# Side-chain changes in a nanobody against a phage-related protein

The target is a phage-related protein from Pseudomonadota.

Target sequence: MYNPASLPQKSVVFVGSALADLRDFPPPARREAGHQIDQVQRGHEPDDWKPMRTVGPGVREIRIRDAGGAFRIVYVATFPDAVYVLHCFRKQSARTSRPDVELATRRYRALLMEWKR

Starting nanobody, numbered sequentially along the chain: QVQLQESGGGLVQPGSSLRLSCAASGFTFNRNPMHWVRQAPGKGPEWVSSISGRIPITNYATSVKGRFSISRDNPSKTLYLQMNSLRPEDSAVYYCARINSVLAILEDDPEQYRGQGTQVTVSS

Computed backbone of the complex, before any changes:
Amino acid sequence: MYNPASLPQKSVVFVGSALADLRDFPPPARREAGHQIDQVQRGHEPDDWKPMRTVGPGVREIRIRDAGGAFRIVYVATFPDAVYVLHCFRKQSARTSRPDVELATRRYRALLMEWKR
Amino acid sequence: QVQLQESGGGLVQPGSSLRLSCAASGFTFNRNPMHWVRQAPGKGPEWVSSISGRIPITNYATSVKGRFSISRDNPSKTLYLQMNSLRPEDSAVYYCARINSVLAILEDDPEQYRGQGTQVTVSS
Repeated sequence: MYNPASLPQKSVVFVGSALADLRDFPPPARREAGHQIDQVQRGHEPDDWKPMRTVGPGVREIRIRDAGGAFRIVYVATFPDAVYVLHCFRKQSARTSRPDVELATRRYRALLMEWKR
Repeated sequence: QVQLQESGGGLVQPGSSLRLSCAASGFTFNRNPMHWVRQAPGKGPEWVSSISGRIPITNYATSVKGRFSISRDNPSKTLYLQMNSLRPEDSAVYYCARINSVLAILEDDPEQYRGQGTQVTVSS
């Protein structure tokens, strides 16, 4: 007899300024981001995402479209303890900017270094 | 069942320091991120700080960054908040909380598994 209500939900950890940046999203986009991250915490995939292989293995970008613009949440959920949200930002152009990719990469690598200790 | 008990509050003058403690039981403390949330009279809850469980990733609200320091001692299941350079606007009831759900974090609704709180009053 299985009990799906007892399955553990992964914790969520926001790296650097990611939580403050997410809180600055317009309210509808912030609420949608919350729902998508909640799906990841429960072991599901977000509704709209793509891999970010340039940042690192297992790193993904949640894609949110809102009346106020296009928003992105870079995360990794391959660690056993938590979903790590690496970077949250509003997309300024059709392509993810180099500074956003570099910031996510720096945070991902710092996370890996802490895990190796 | 989850139990959280805050202590260490008090009445202090501006510029003073206080150290809050939170004793935790009823869950796997070292695997859970822990949070401090405060509520001032006439205001809604305000998230203050968090610390992750395994990797010591800390976060602070901009209003307290540089003045407050969160820490934990996993063997004793105790969460701490060191508050330096206290200001009158820091006056509030301070709660420690286990907040697992991102939805609770984003809605500023820390109702999941918080203690009874400890009063901090900063007044001349």

Every structure and every effect on binding described here is a computational prediction, not a measurement.

## Ile105→Asp

Would Ile105→Asp, in CDR3, strengthen the binder's grip on the target?

No, the predicted grip is far weaker. Ile105 rests against target Leu19 and makes a backbone hydrogen bond to target Arg23, whereas the aspartate design cannot be placed reliably. A charge beside leucine is probably costly to bury. The starting sequence remains the working design.

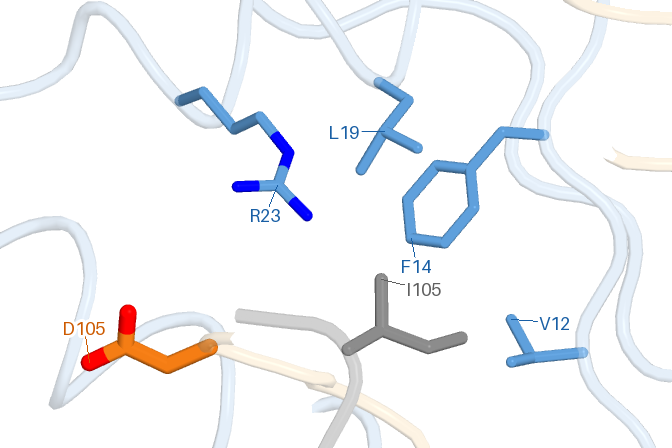
Ile105→Asp laid onto the earlier design's pose, with the old side chain gray, the new one orange, and target Val12, Phe14, Leu19 and Arg23 blue. Here and below, any dashes link polar atoms that lie close in one sampled model; some don't hold up in repeat predictions, and the text doesn't count them.

## Ile55→Leu

Is Ile55→Leu, in CDR2, an upgrade or a downgrade for binding?

Neither; it is predicted to be a sideways move. Leucine keeps isoleucine's contacts with target Tyr84, Glu114 and Trp115 and adds Leu111. This largely hydrophobic patch seems to accept either shape, and Ile55 stays.

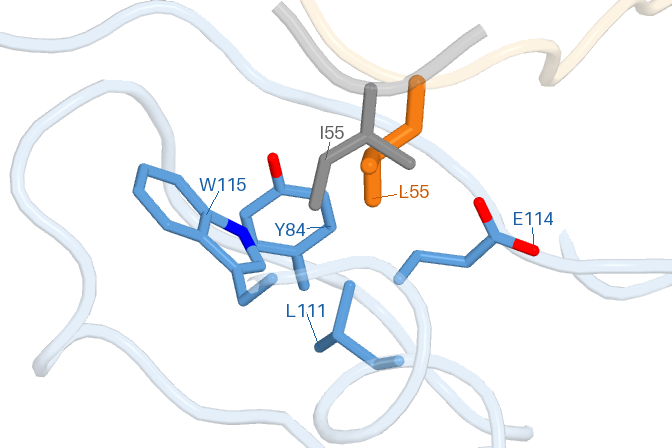
Ile55→Leu with target Tyr84, Leu111, Glu114 and Trp115.

## Val102→Gln

Would one expect Val102→Gln, in CDR3, to bind less well than the working design?

No, comparable binding is expected. Valine touches target Phe14, Gly34, Ile37, Asp38 and Gln41. Glutamine lies against Val12 and Ile37, hydrogen-bonding to Gln41 and, through its backbone, to Asp38. Nearby contacts shift too: binder Ser101 gains a hydrogen bond to target Asp38, while binder Asn100 loses one to target Ser11. The trades may cancel, and Val102 stays.

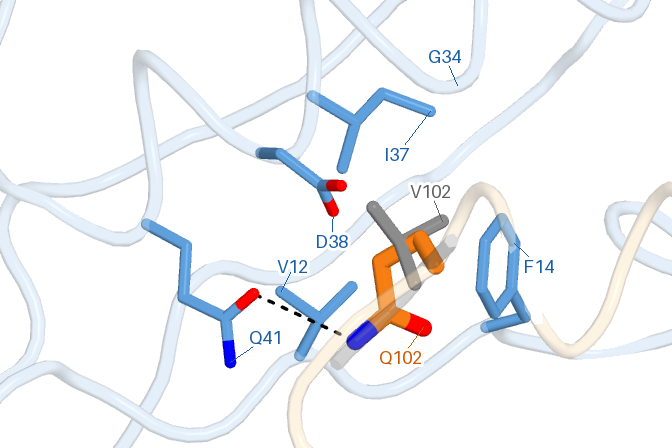
Val102→Gln with target Val12, Phe14, Gly34, Ile37, Asp38 and Gln41.

## Ile105→Trp

How should Ile105→Trp, in CDR3, rank against the working design?

Below it in predicted binding. Tryptophan keeps target Leu19 and reaches Val12 and Phe14, but the backbone hydrogen bond to Arg23 disappears, and binder Val102 no longer rests against target Gln41. The bulky ring may displace the loop, so touching more residues need not mean a better fit. Ile105 stays.

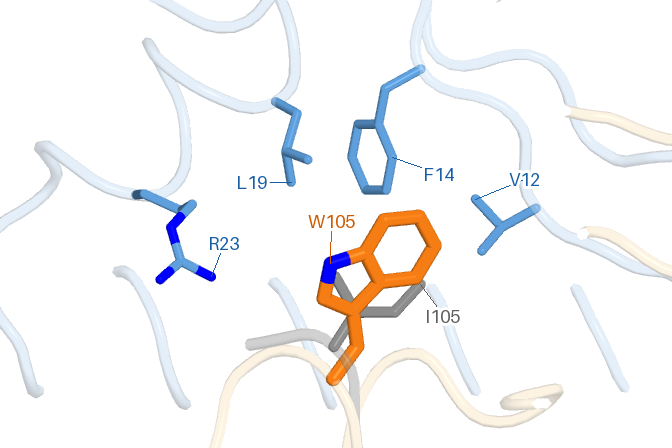
Ile105→Trp with target Val12, Phe14, Leu19 and Arg23.

## Pro33→Arg

Would Pro33→Arg, in CDR1, be a gain or a loss for binding?

A large predicted loss. Proline sits against target Ser11, and with arginine no dependable binding arrangement emerges. A long, charged side chain may not fit where the compact ring does, and the loop may also miss proline's rigidity. Pro33 is retained.

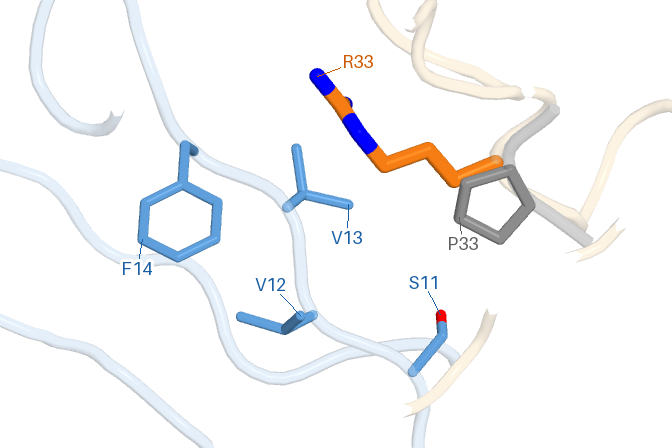
Pro33→Arg with target Ser11, Val12, Val13 and Phe14.

## Leu106→Ile

Would Leu106→Ile, in CDR3, tighten the binder's hold?

Yes, predicted binding strengthens. Both side chains meet target Leu22 and Arg30, so the differences lie nearby. Binder Glu107 gains a salt bridge to target Arg30, binder Val102 trades target Gln41 for Val12, and binder Leu103 leaves target Asp38. Branching closer to the backbone may seat the loop more favorably. Ile106 joins the working design.

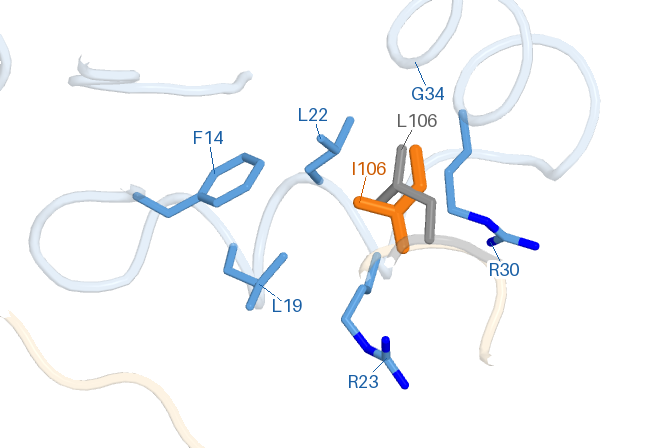
Leu106→Ile with target Phe14, Leu19, Leu22, Arg23, Arg30 and Gly34.

## Asn32→Thr

For binding, is Asn32→Thr in CDR1 a step up or a step down?

Neither, according to the prediction. Asparagine only grazes target Ser11, and threonine makes no lasting contact, so there seems little to win or lose in this exchange. Asn32 stays.

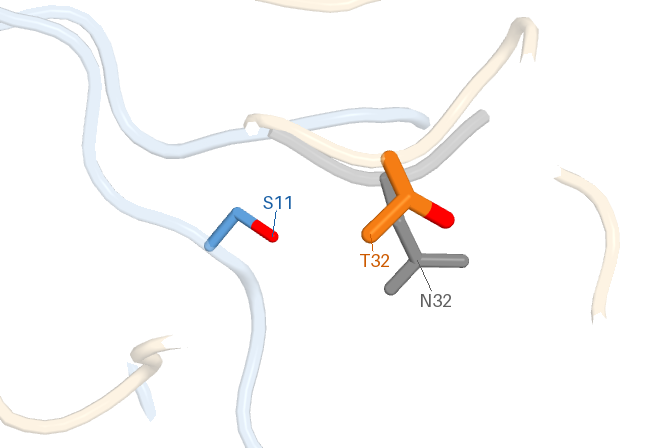
Asn32→Thr with target Ser11.

## Ser52→Leu

Would one anticipate weaker binding from Ser52→Leu, in CDR2, than from the working design?

Yes, far weaker binding is predicted. The small serine fits against target Val13, while the leucine design finds no convincing placement. Leucine would ordinarily suit a valine neighbor, which suggests that the problem is lack of room. Ser52 is kept.

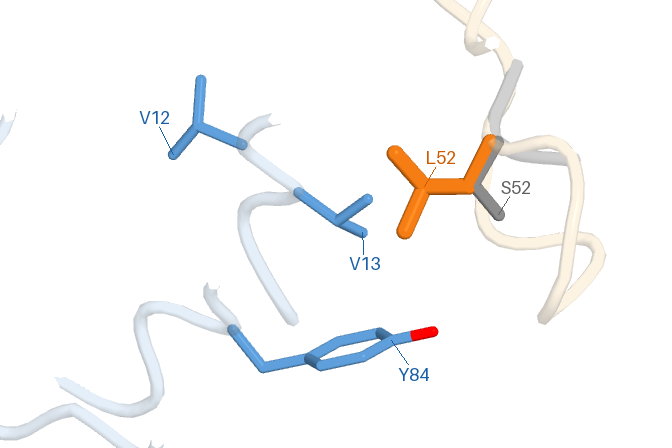
Ser52→Leu laid onto the earlier design's pose, with target Val12, Val13 and Tyr84.

## Asn59→Ser

Where does Asn59→Ser, in CDR2, rank beside the working design?

Far below it in computed binding. Asparagine hydrogen-bonds to the backbone of target Phe14, in a strand, and touches Leu19. With serine, the binder's position becomes uncertain. Serine is also polar, but it is probably too short to reach that backbone. Asn59 remains.

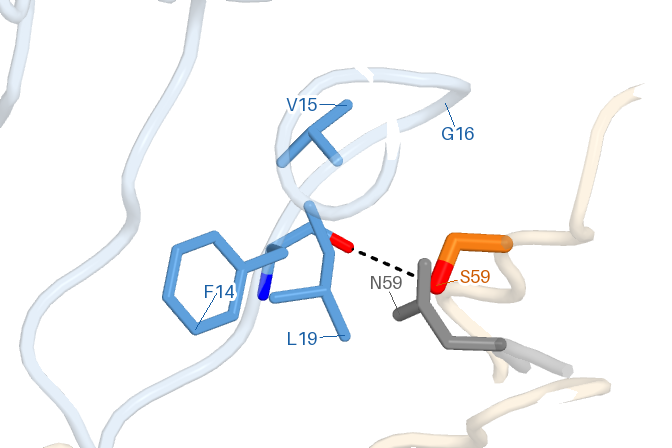
Asn59→Ser with target Phe14, Val15, Gly16 and Leu19.

## Ile57→Met

Does binding gain or lose from Ile57→Met, in CDR2?

It is predicted to lose heavily. Isoleucine covers target Val13, Val15 and Tyr84, all in strands, while methionine meets only the valines. That difference alone hardly explains so large a drop; a flexible chain may sit less firmly on this surface than a stiffer one. Ile57 stays.

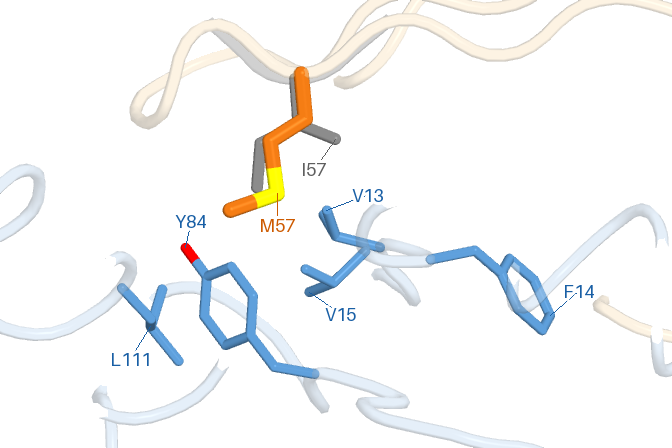
Ile57→Met with target Val13, Phe14, Val15, Tyr84 and Leu111.

## Glu111→Pro

Would Glu111→Pro, in CDR3, strengthen the grip?

Yes, the modelled grip is far stronger. Neither residue has a lasting contact with the target. Elsewhere, binder Val102 regains its backbone hydrogen bond to target Gln41, while binder Ile57 leaves target Tyr84 and binder Asp108 loses its salt bridge to target Arg23. These shifts do not explain the gain, though proline may stiffen the loop in a useful shape. Pro111 is carried forward alongside Ile106.

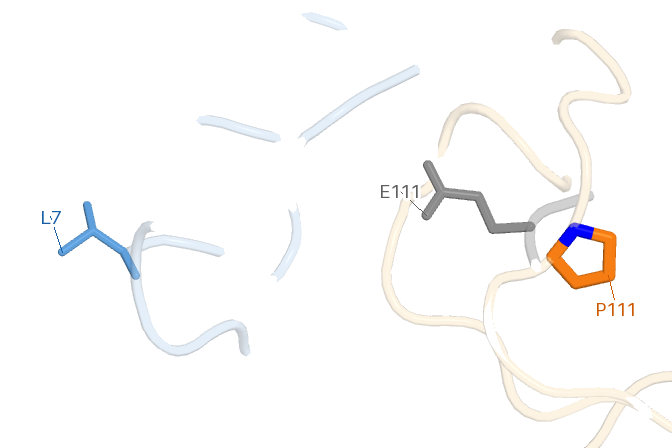
Glu111→Pro with target Leu7.

## Ile57→Tyr

Is Ile57→Tyr, in CDR2, an upgrade or a downgrade?

Neither; predicted binding is about the same. In the working design isoleucine touches target Val13, and tyrosine covers Val15 as well. Binder Trp47 picks up target Arg23, while binder Arg54 lets go of target Asp81. A rigid ring may serve these strands much as isoleucine does, unlike flexible methionine. Ile57 is retained.

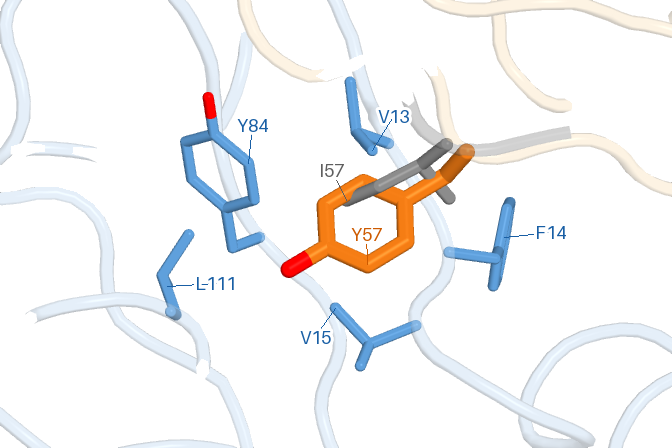
Ile57→Tyr with target Val13, Phe14, Val15, Tyr84 and Leu111.

## Ile105→Asp alongside Ile106 and Pro111

Would one expect Ile105→Asp, in CDR3, to bind less well than the present working design?

Yes, much weaker binding is expected. Isoleucine still meets target Leu19 and bonds through its backbone to Arg23, and aspartate again leaves the complex without a reliable arrangement. The changes elsewhere in the loop apparently do not make a charge acceptable here. Ile105 stays.

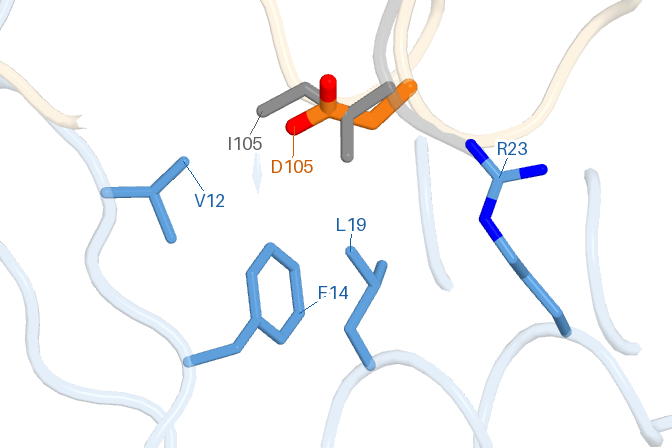
Ile105→Asp with target Val12, Phe14, Leu19 and Arg23.

## Gln112→Arg

How does Gln112→Arg, in CDR3, rank against the working design?

Level with it in predicted binding. Neither glutamine nor arginine consistently reaches the target, so the added positive charge presumably has no partner there. Gln112 is kept.

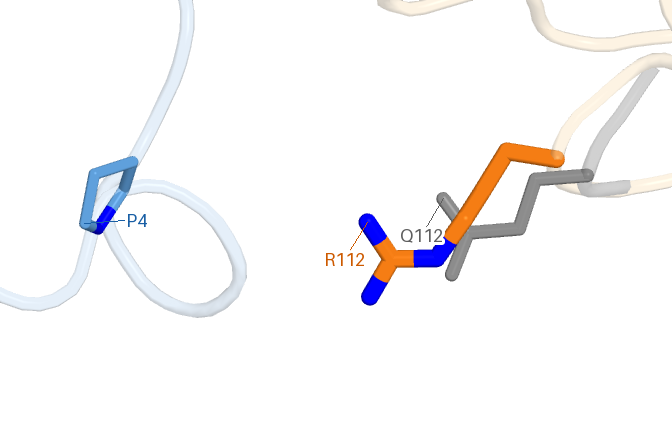
Gln112→Arg with target Pro4.

## Ser101→Thr

Would Ser101→Thr, in CDR3, bring a gain or a loss?

A large loss in computed binding. Serine merely brushes target Gln9, Asp38 and Gln41. Threonine lies against Val12 and Phe14 instead, and binder Val102 loses its backbone hydrogen bond to target Gln41. The switch of neighbors suggests that one extra methyl group is enough to alter how the binder sits. Ser101 remains.

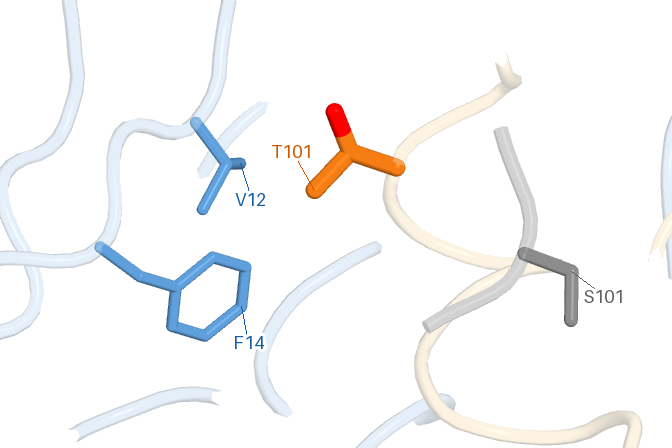
Ser101→Thr, with the old binder laid onto the new pose, beside target Val12 and Phe14.

## Leu103→Phe

Would Leu103→Phe, in CDR3, give the binder a firmer hold?

Yes, a firmer hold is predicted. Leucine touches target Gly34, and phenylalanine extends along the same helix to His35. Glycine has no side chain, which may let the flat ring lie close to the helix. Binder Ile57 and Asp108 also recover their respective contacts with target Tyr84 and Arg23, although binder Val102 loses its backbone bond to target Gln41. Phe103 enters the working design.

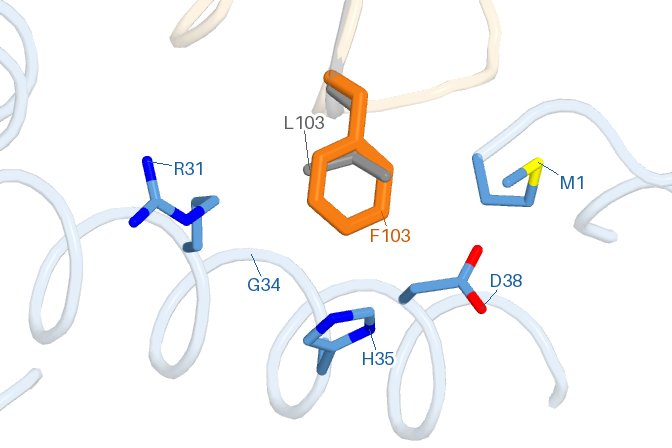
Leu103→Phe with target Met1, Arg31, Gly34, His35 and Asp38.

## Val102→Ala

For binding, is Val102→Ala in CDR3 an upgrade or a downgrade?

A predicted downgrade. Valine touches target Val12, Phe14, Gly34 and Ile37. Alanine keeps Val12 and Ile37 and adds backbone hydrogen bonds to Asp38 and Gln41, while binder Ile106 reaches target Phe14 but loses its backbone bond to Arg30. Glutamine also gives up Phe14 and Gly34 in an earlier design, without penalty, so alanine may simply fill too little space. Val102 stays.

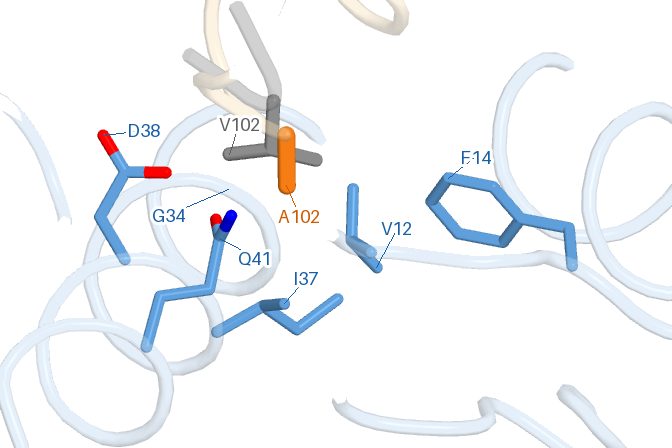
Val102→Ala with target Val12, Phe14, Gly34, Ile37, Asp38 and Gln41.

## Leu103→Phe, Leu106→Ile and Glu111→Pro together

Which design ranks highest overall?

The one carrying these three CDR3 changes, which is predicted to bind far better than the starting nanobody.

Its sequence: QVQLQESGGGLVQPGSSLRLSCAASGFTFNRNPMHWVRQAPGKGPEWVSSISGRIPITNYATSVKGRFSISRDNPSKTLYLQMNSLRPEDSAVYYCARINSVFAIIEDDPPQYRGQGTQVTVSS

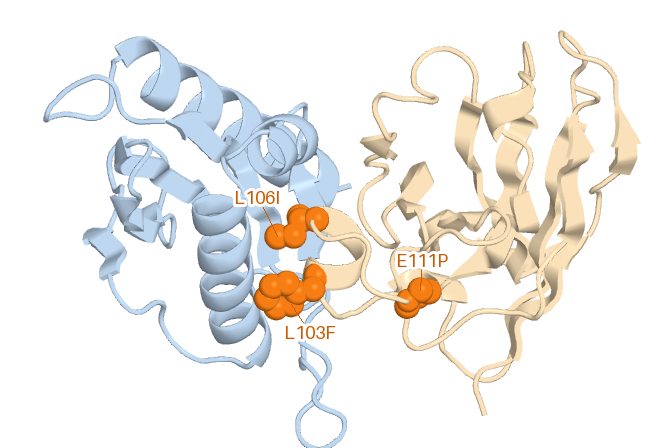
The whole final complex, with the target pale blue, the binder pale orange, and the changed side chains Phe103, Ile106 and Pro111 as orange spheres.

What does this target want from a binder?

The predictions favor closely fitted hydrophobic contacts from two loops. In CDR3, Val102 sits between a target strand and helix, aromatic Phe103 covers target Gly34 and His35, Ile105 meets target Phe14 and Leu19, and Ile106 meets target Leu22 and Arg30. The binder's acidic Glu107 and Asp108 pair with target Arg30 and Arg23, though neither is varied here. Proline is favored at binder position 111, perhaps for loop shape.

In CDR2, isoleucine or leucine at position 55 suits the patch around target Tyr84 and Trp115, and isoleucine or tyrosine at 57 suits target Val13 and Val15. Asparagine at 59 supplies a hydrogen bond to the backbone of target Phe14.

The predictions argue against enlarging the binder's compact residues, as in Pro33→Arg, Ser52→Leu and Ser101→Thr, and against shortening Asn59 to serine or Val102 to alanine. They also disfavor flexible methionine at 57, and either a negative charge or a bulky tryptophan at 105.